# Mutating a minibinder against a bacterial nucleotidyltransferase domain-containing protein

The target is a bacterial nucleotidyltransferase domain-containing protein.

Target sequence: MKAQLVETLLDAIPACRAIYRFGSWGTDMQRPDSDIDLAVLPLQPLDPVYRWELAQTLASQAGRDVDLVDLLRASTVLRMQVVAHGERLYCADETETEQFEDVVFSSYARLNEERREILADVRHRGNIYGR

Starting binder: QSLEERRRFYFELFKFLMAEAEEEGLDEEEMVEVLIRRLARKYGVPPEDEDRFLREFDSWLDDPGMSYEEAFQRFLDDFLAYLAENQ

The predicted pose of the binder on its target:
């Protein structure tokens, strides 16, 4: 199943750089009704209509719902979820993919640092009366 | 870092903070004001311009049809244009 889905993605996405699985499908936490969560790192952002059509093709092949994420369009949080907790199914160039993952990790760390600092300021102000 | 990448990052940060404020019952307006002040200070914006950004943001929220998200997007557009002109 994984190999068939990867082959379909590689045929449909020219110069695809990487493919990931994420979520519970393909793990021992999988349930019979688990959706298939796939992410791709294309060379250029996918047209959203084409991405949707491709997800439907994959769903037809797999016999279940497929969620297909374009990592060039995804939020930092979603990228981190895929990279840190997903599984790499395909990689065109290991060094380039590792560089992408490093950027995702550093961007996520920066996002969390700034979030923590702002929340600390807000909570500090909320805890101080008469200032 | 491109202007678009910077805009995207701070908009993601804003959305993250708004979701946490709703979940924990924190003051949304204060959260956004702290975010705006920290951004201004990070990029060396003079105090009078920092205060002007906040006044403009607050004035947009007086409009009953204005959401925090719409006001923050307008702030980001103005702020990033300001930085481009002054850097």

All structures and effects described here are computed from models of the binding interface, and none is measured.

## Variant 1: F9Q and R38N

The binder's F9 rests against target R110, L111 and E114, while its R38 forms salt bridges with target E117 and D121 and touches I118. Together, the mutations are predicted to impair binding severely. No reliable complex emerges, so new contacts cannot be read. Losing an aromatic ring and two salt bridges at once is probably too costly.

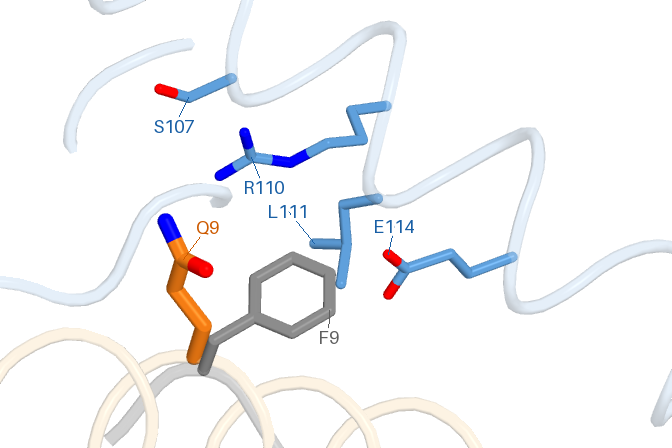
F9Q beside target S107, R110, L111 and E114, with the old side chain in gray, the new one in orange and target residues in blue. Each close-up shows one of several predicted models, with close polar atoms joined by dashes; only those that persist from model to model count as bonds in the text.

## Variant 2: L17F and K42N

Binder L17 sits among target R115, I118 and L119, and binder K42 pairs with target E114 while lying near the like-charged R110. This variant is predicted to bind far more weakly than the start. Its placement is uncertain, but phenylalanine may crowd the leucine's site, and asparagine cannot keep the salt bridge.

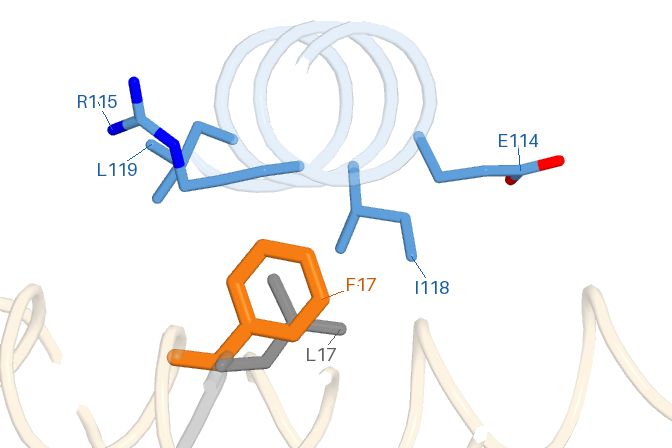
L17F with target E114, R115, I118 and L119.

## Variant 3: E24Y and R38H

These mutations replace the binder's charged partners for target R123 (E24) and for E117 and D121 (R38). The pair is predicted to impair binding. Y24 finds no lasting contact, while H38 keeps touching target I118 and hydrogen-bonds to E114. Binder E20 also loses its link to R123, and one new hydrogen bond seems poor compensation for so much lost charge pairing.

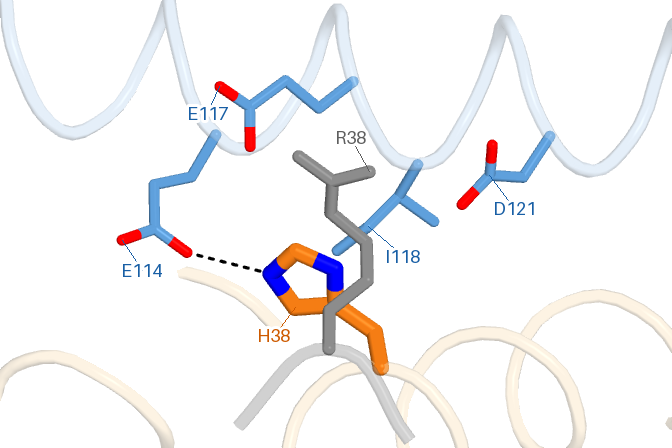
R38H with target E114, E117, I118 and D121.

## Variant 4: F9L and V34Q

Binder F9 covers target R110, L111 and E114, and binder V34 meets target I118, D121 and V122. Predicted binding drops sharply, and the model cannot settle on a bound arrangement. Leucine offers less surface than the ring, and glutamine brings a polar group beside two hydrophobic residues, so either could be responsible.

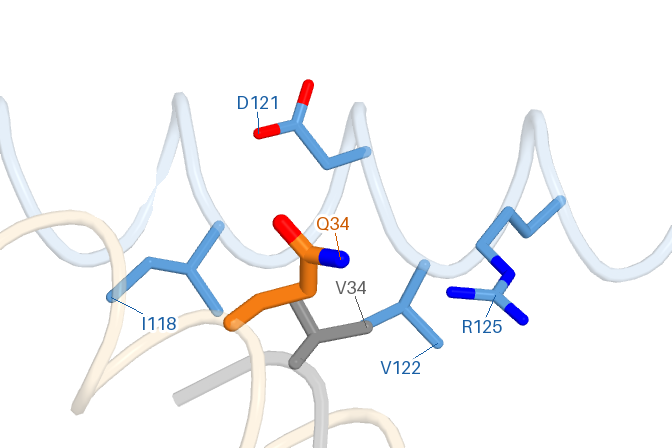
V34Q with target I118, D121, V122 and R125.

## Variant 5: E12W and F16W

Binder E12 touches target S75 and hydrogen-bonds to T76, while binder F16 contacts target V77, L111 and R115. The two tryptophans are predicted to leave binding essentially unchanged, so the starting design remains the current lead. W16 additionally reaches target Y108 and N112, but W12 touches only S75, and binder R8 and Y10 lose hydrogen bonds. Gains and losses may simply cancel.

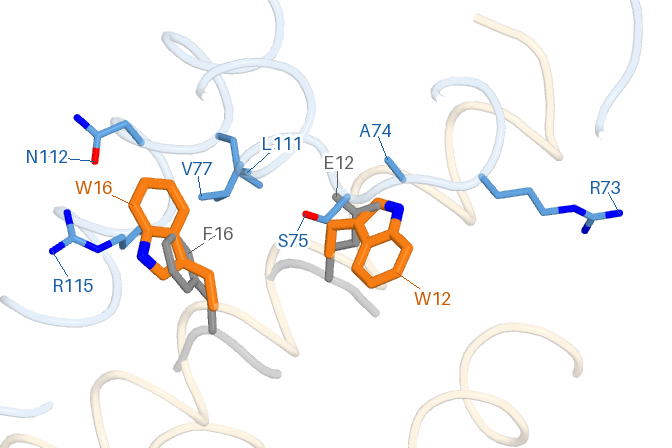
E12W and F16W with target R73, A74, S75, V77, L111, N112 and R115.

## Variant 6: F16Y and R38F

Binder F16, next to target V77, L111 and R115, gains a hydroxyl, and binder R38 gives up its salt bridges to target E117 and D121. The combination is predicted to improve binding and becomes the current lead. Y16 keeps the same neighbors, F38 lies against target E114 and I118, and binder E12 gains a hydrogen bond to the target's V77 backbone. A ring covering I118 may be worth more than the salt bridges, though neither mutation is tested alone.

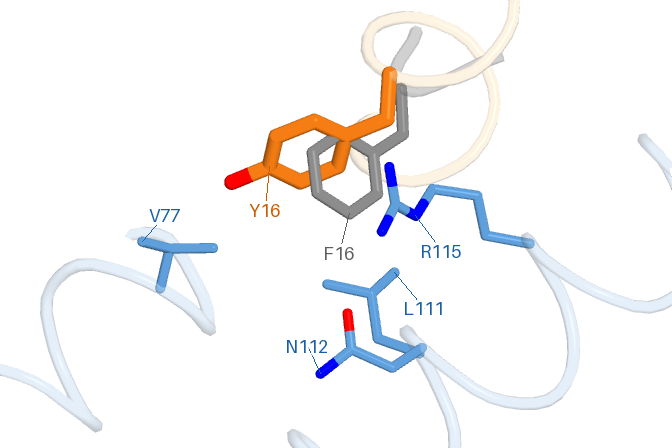
F16Y with target V77, L111, N112 and R115.

## Variant 7: V32A and V34A

In the current lead, binder V32 has no consistent target contact, whereas V34 touches target I118, D121, V122 and R125. Trimming both is predicted to improve binding, and both alanines are carried forward. A32 stays off the target and A34 only grazes it, but binder L35 now meets target I118 and binder Y10 hydrogen-bonds to target E114. Less bulk may let the binder's second helix settle differently, although the contacts do not clearly explain the gain.

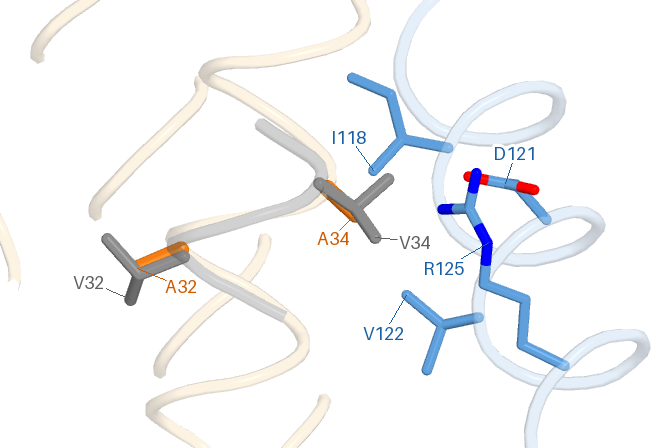
V32A and V34A with target I118, D121, V122 and R125.

## Variant 8: Q1V and L17E

Binder Q1 hydrogen-bonds to target R110, and binder L17 nestles against target R115, I118 and L119. A large loss of binding is predicted, with no dependable model of the complex. Burying a carboxylate beside I118 and L119 is the likelier problem, even with R115 nearby, but the lost Q1 bond could contribute.

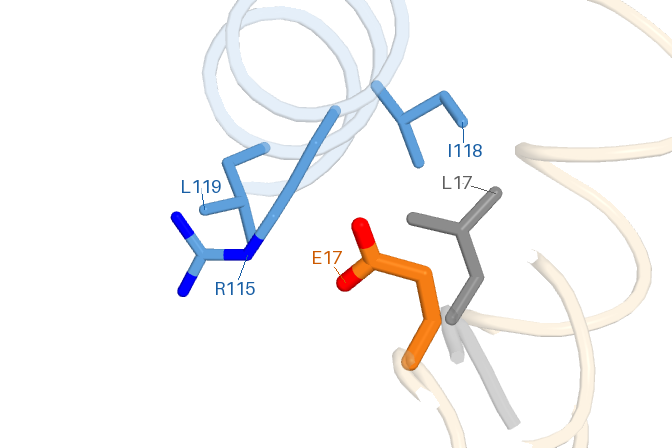
L17E with target R115, I118 and L119.

## Variant 9: R37W and F38L

Binder R37 lies near the like-charged target R125, and binder F38 now spans target E114, E117 and I118. These mutations are predicted to impair binding heavily. The binder has no trustworthy position, so the cause is unclear, but any relief of charge repulsion apparently fails to offset the added bulk at 37 or the missing ring at 38.

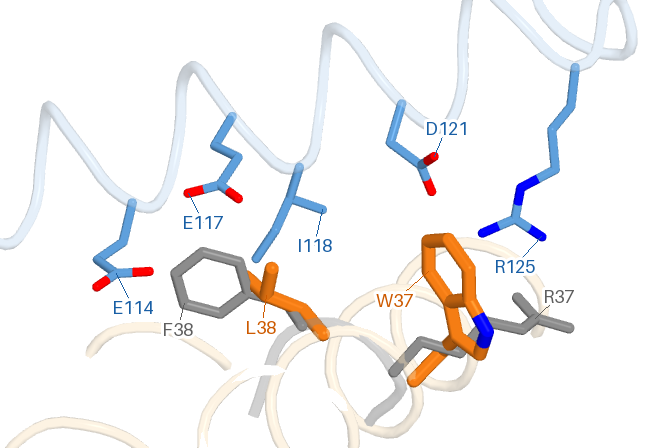
R37W and F38L with target E114, E117, I118, D121 and R125.

## Variant 10: A34V and L35A

Binder A34 only brushes target I118, D121 and V122, while binder L35 leans on I118. Shifting the bulk from 35 to 34 is predicted to weaken binding greatly. V34 reaches target D121, V122 and R125, but A35 scarcely meets I118, and the hydrogen bonds from binder Y10 to target E114 and from binder E12 to target V77 disappear. Covering I118 seems to matter more than contact farther along the target helix.

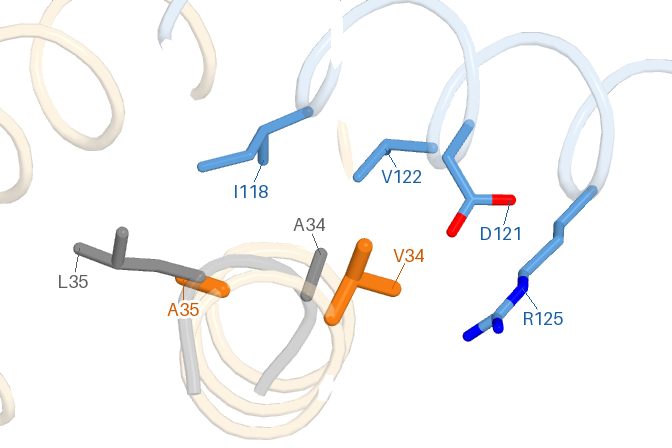
A34V and L35A with target I118, D121, V122 and R125.

## Variant 11: E12L and L17T

Binder E12 hydrogen-bonds to target T76 and the V77 backbone, and binder L17 contacts target R115, I118 and L119. The pair is predicted to impair binding badly. L12 touches target T76 and L111 without those bonds, while T17 just skims R115 and I118 and misses L119. Threonine is probably too short and polar to fill the leucine's place.

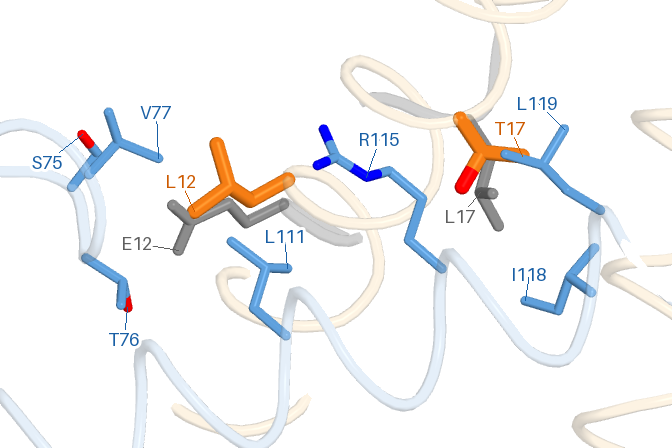
E12L and L17T with target S75, T76, V77, L111, R115, I118 and L119.

## Variant 12: L17N and R41M

Here binder L17 again leaves its site at target R115, I118 and L119, and binder R41 loses its positive charge near target R125. Predicted binding is far weaker. The binder docks differently, with N17 hydrogen-bonding to target S106 and R110 and M41 grazing F105. The shift suggests that a hydrophobic residue at 17 helps hold the original arrangement.

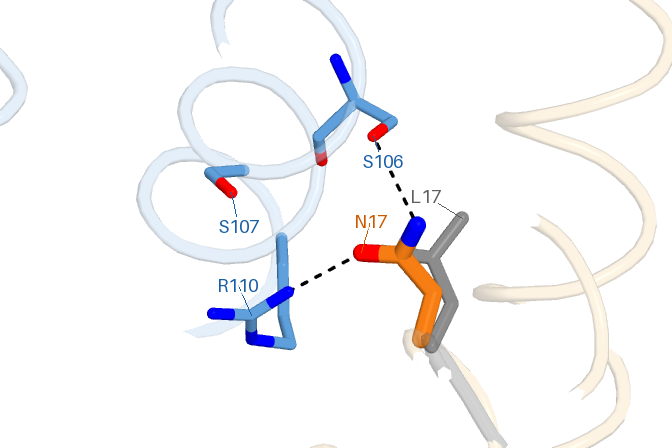
L17N with target S106, S107 and R110, with the old binder overlaid on the new pose.

## Variant 13: F38L

Binder F38 lies across target E114, E117 and I118. Changing it alone is predicted to impair binding severely. L38 keeps E117 and I118 but misses E114, and binder R8, Y10 and E12 lose hydrogen bonds to target L72, E114 and V77, respectively. Hydrophobicity alone is evidently insufficient, and the broad, flat ring may help position the whole binder. This mutation could also account for much of the loss in variant 9.

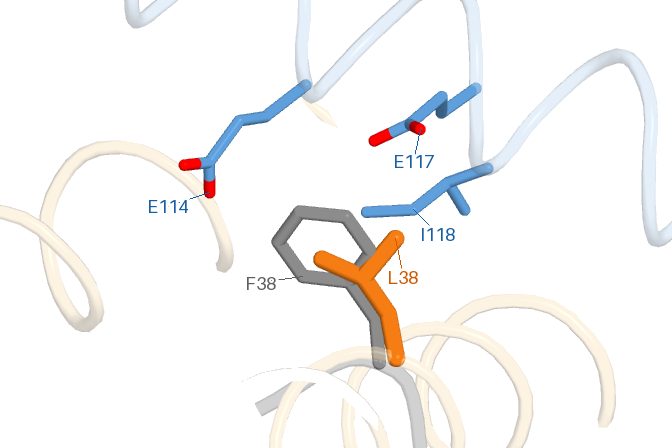
F38L with target E114, E117 and I118.

## Variant 14: L17V and F38N

Both of these binder residues touch target I118, with L17 also meeting R115 and L119, and F38 also meeting E114 and E117. The mutations are predicted to impair binding. V17 no longer reaches L119 and N38 retains only I118, so the shorter side chains probably cover too little of the target helix. The contacts do not explain why this loss is milder than that of F38L alone.

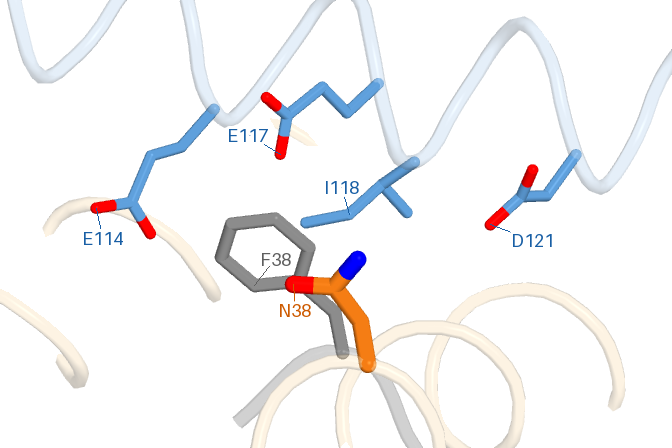
F38N with target E114, E117, I118 and D121.

## Variant 15: Y16L

In the current lead, binder Y16 touches only target R115, having lost V77 and L111 in variant 7. Leucine is predicted to improve binding, making this the current lead. L16 contacts target L111 instead, and binder R41 is no longer close to the like-charged target R125. A compact nonpolar side chain probably fits against L111 better than tyrosine does in this background.

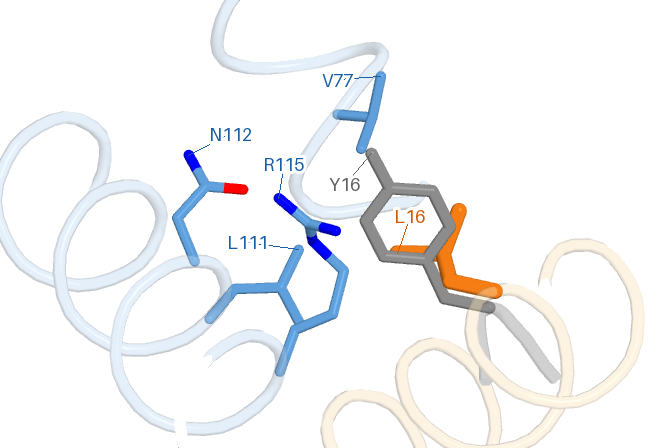
Y16L with target V77, L111, N112 and R115.

## Variant 16: E12T

Binder E12 touches target S75 and hydrogen-bonds to T76 and V77. Threonine is predicted to make little difference to binding, so E12 stays. T12 touches only S75, but binder R8 gains a hydrogen bond to the target's R73 backbone and a contact with S75, and binder L16 reaches target R115. These adjustments may compensate for the lost bonds.

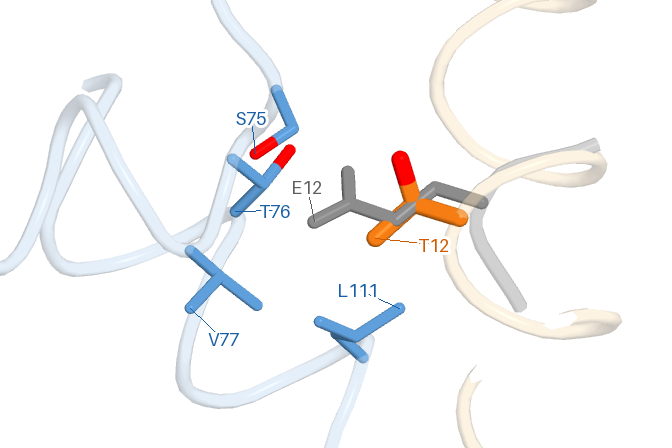
E12T with target S75, T76, V77 and L111.

## The final design and what the target wants

The best design is variant 15, which carries F16L, V32A, V34A and R38F. It is predicted to bind far better than the start, and its interface is modelled with confidence.

Final binder: QSLEERRRFYFELFKLLMAEAEEEGLDEEEMAEALIRFLARKYGVPPEDEDRFLREFDSWLDDPGMSYEEAFQRFLDDFLAYLAENQ

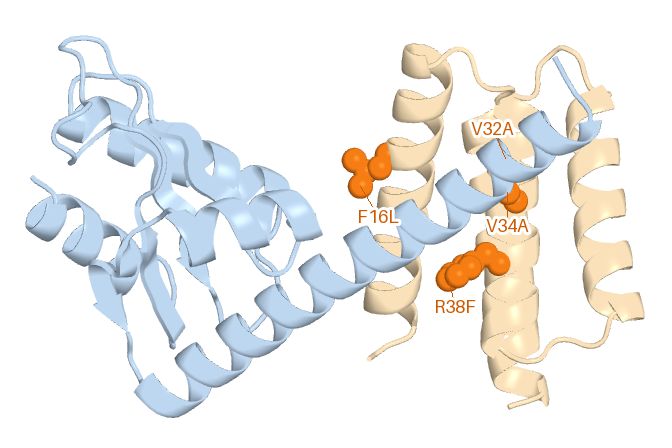
The final complex, with the target in pale blue, the binder in pale orange and side chains that differ from the start as orange spheres.

The predictions favor nonpolar coverage of the target helix that carries L111, I118, L119 and V122. Binder F9, L13 and L16 cover L111, while L17, M31, L35 and F38 cover the other three. Single mutations support leucine over tyrosine at 16 and phenylalanine over leucine at 38. Every replacement of F9, L17 or L35 lowers predicted binding, though always alongside a second mutation. Alanine is favored at 32 and 34, which were trimmed together.

Around this core, the best model keeps salt bridges from binder E20 to target R115 and R123, from E24 to R123, and from K42 to E114. Binder position 12 is more forgiving, accepting threonine as well as glutamate. The predictions argue against polar, shorter or bulkier residues at 17, against giving up the rings at 9 and 38, and against moving bulk from 35 to 34.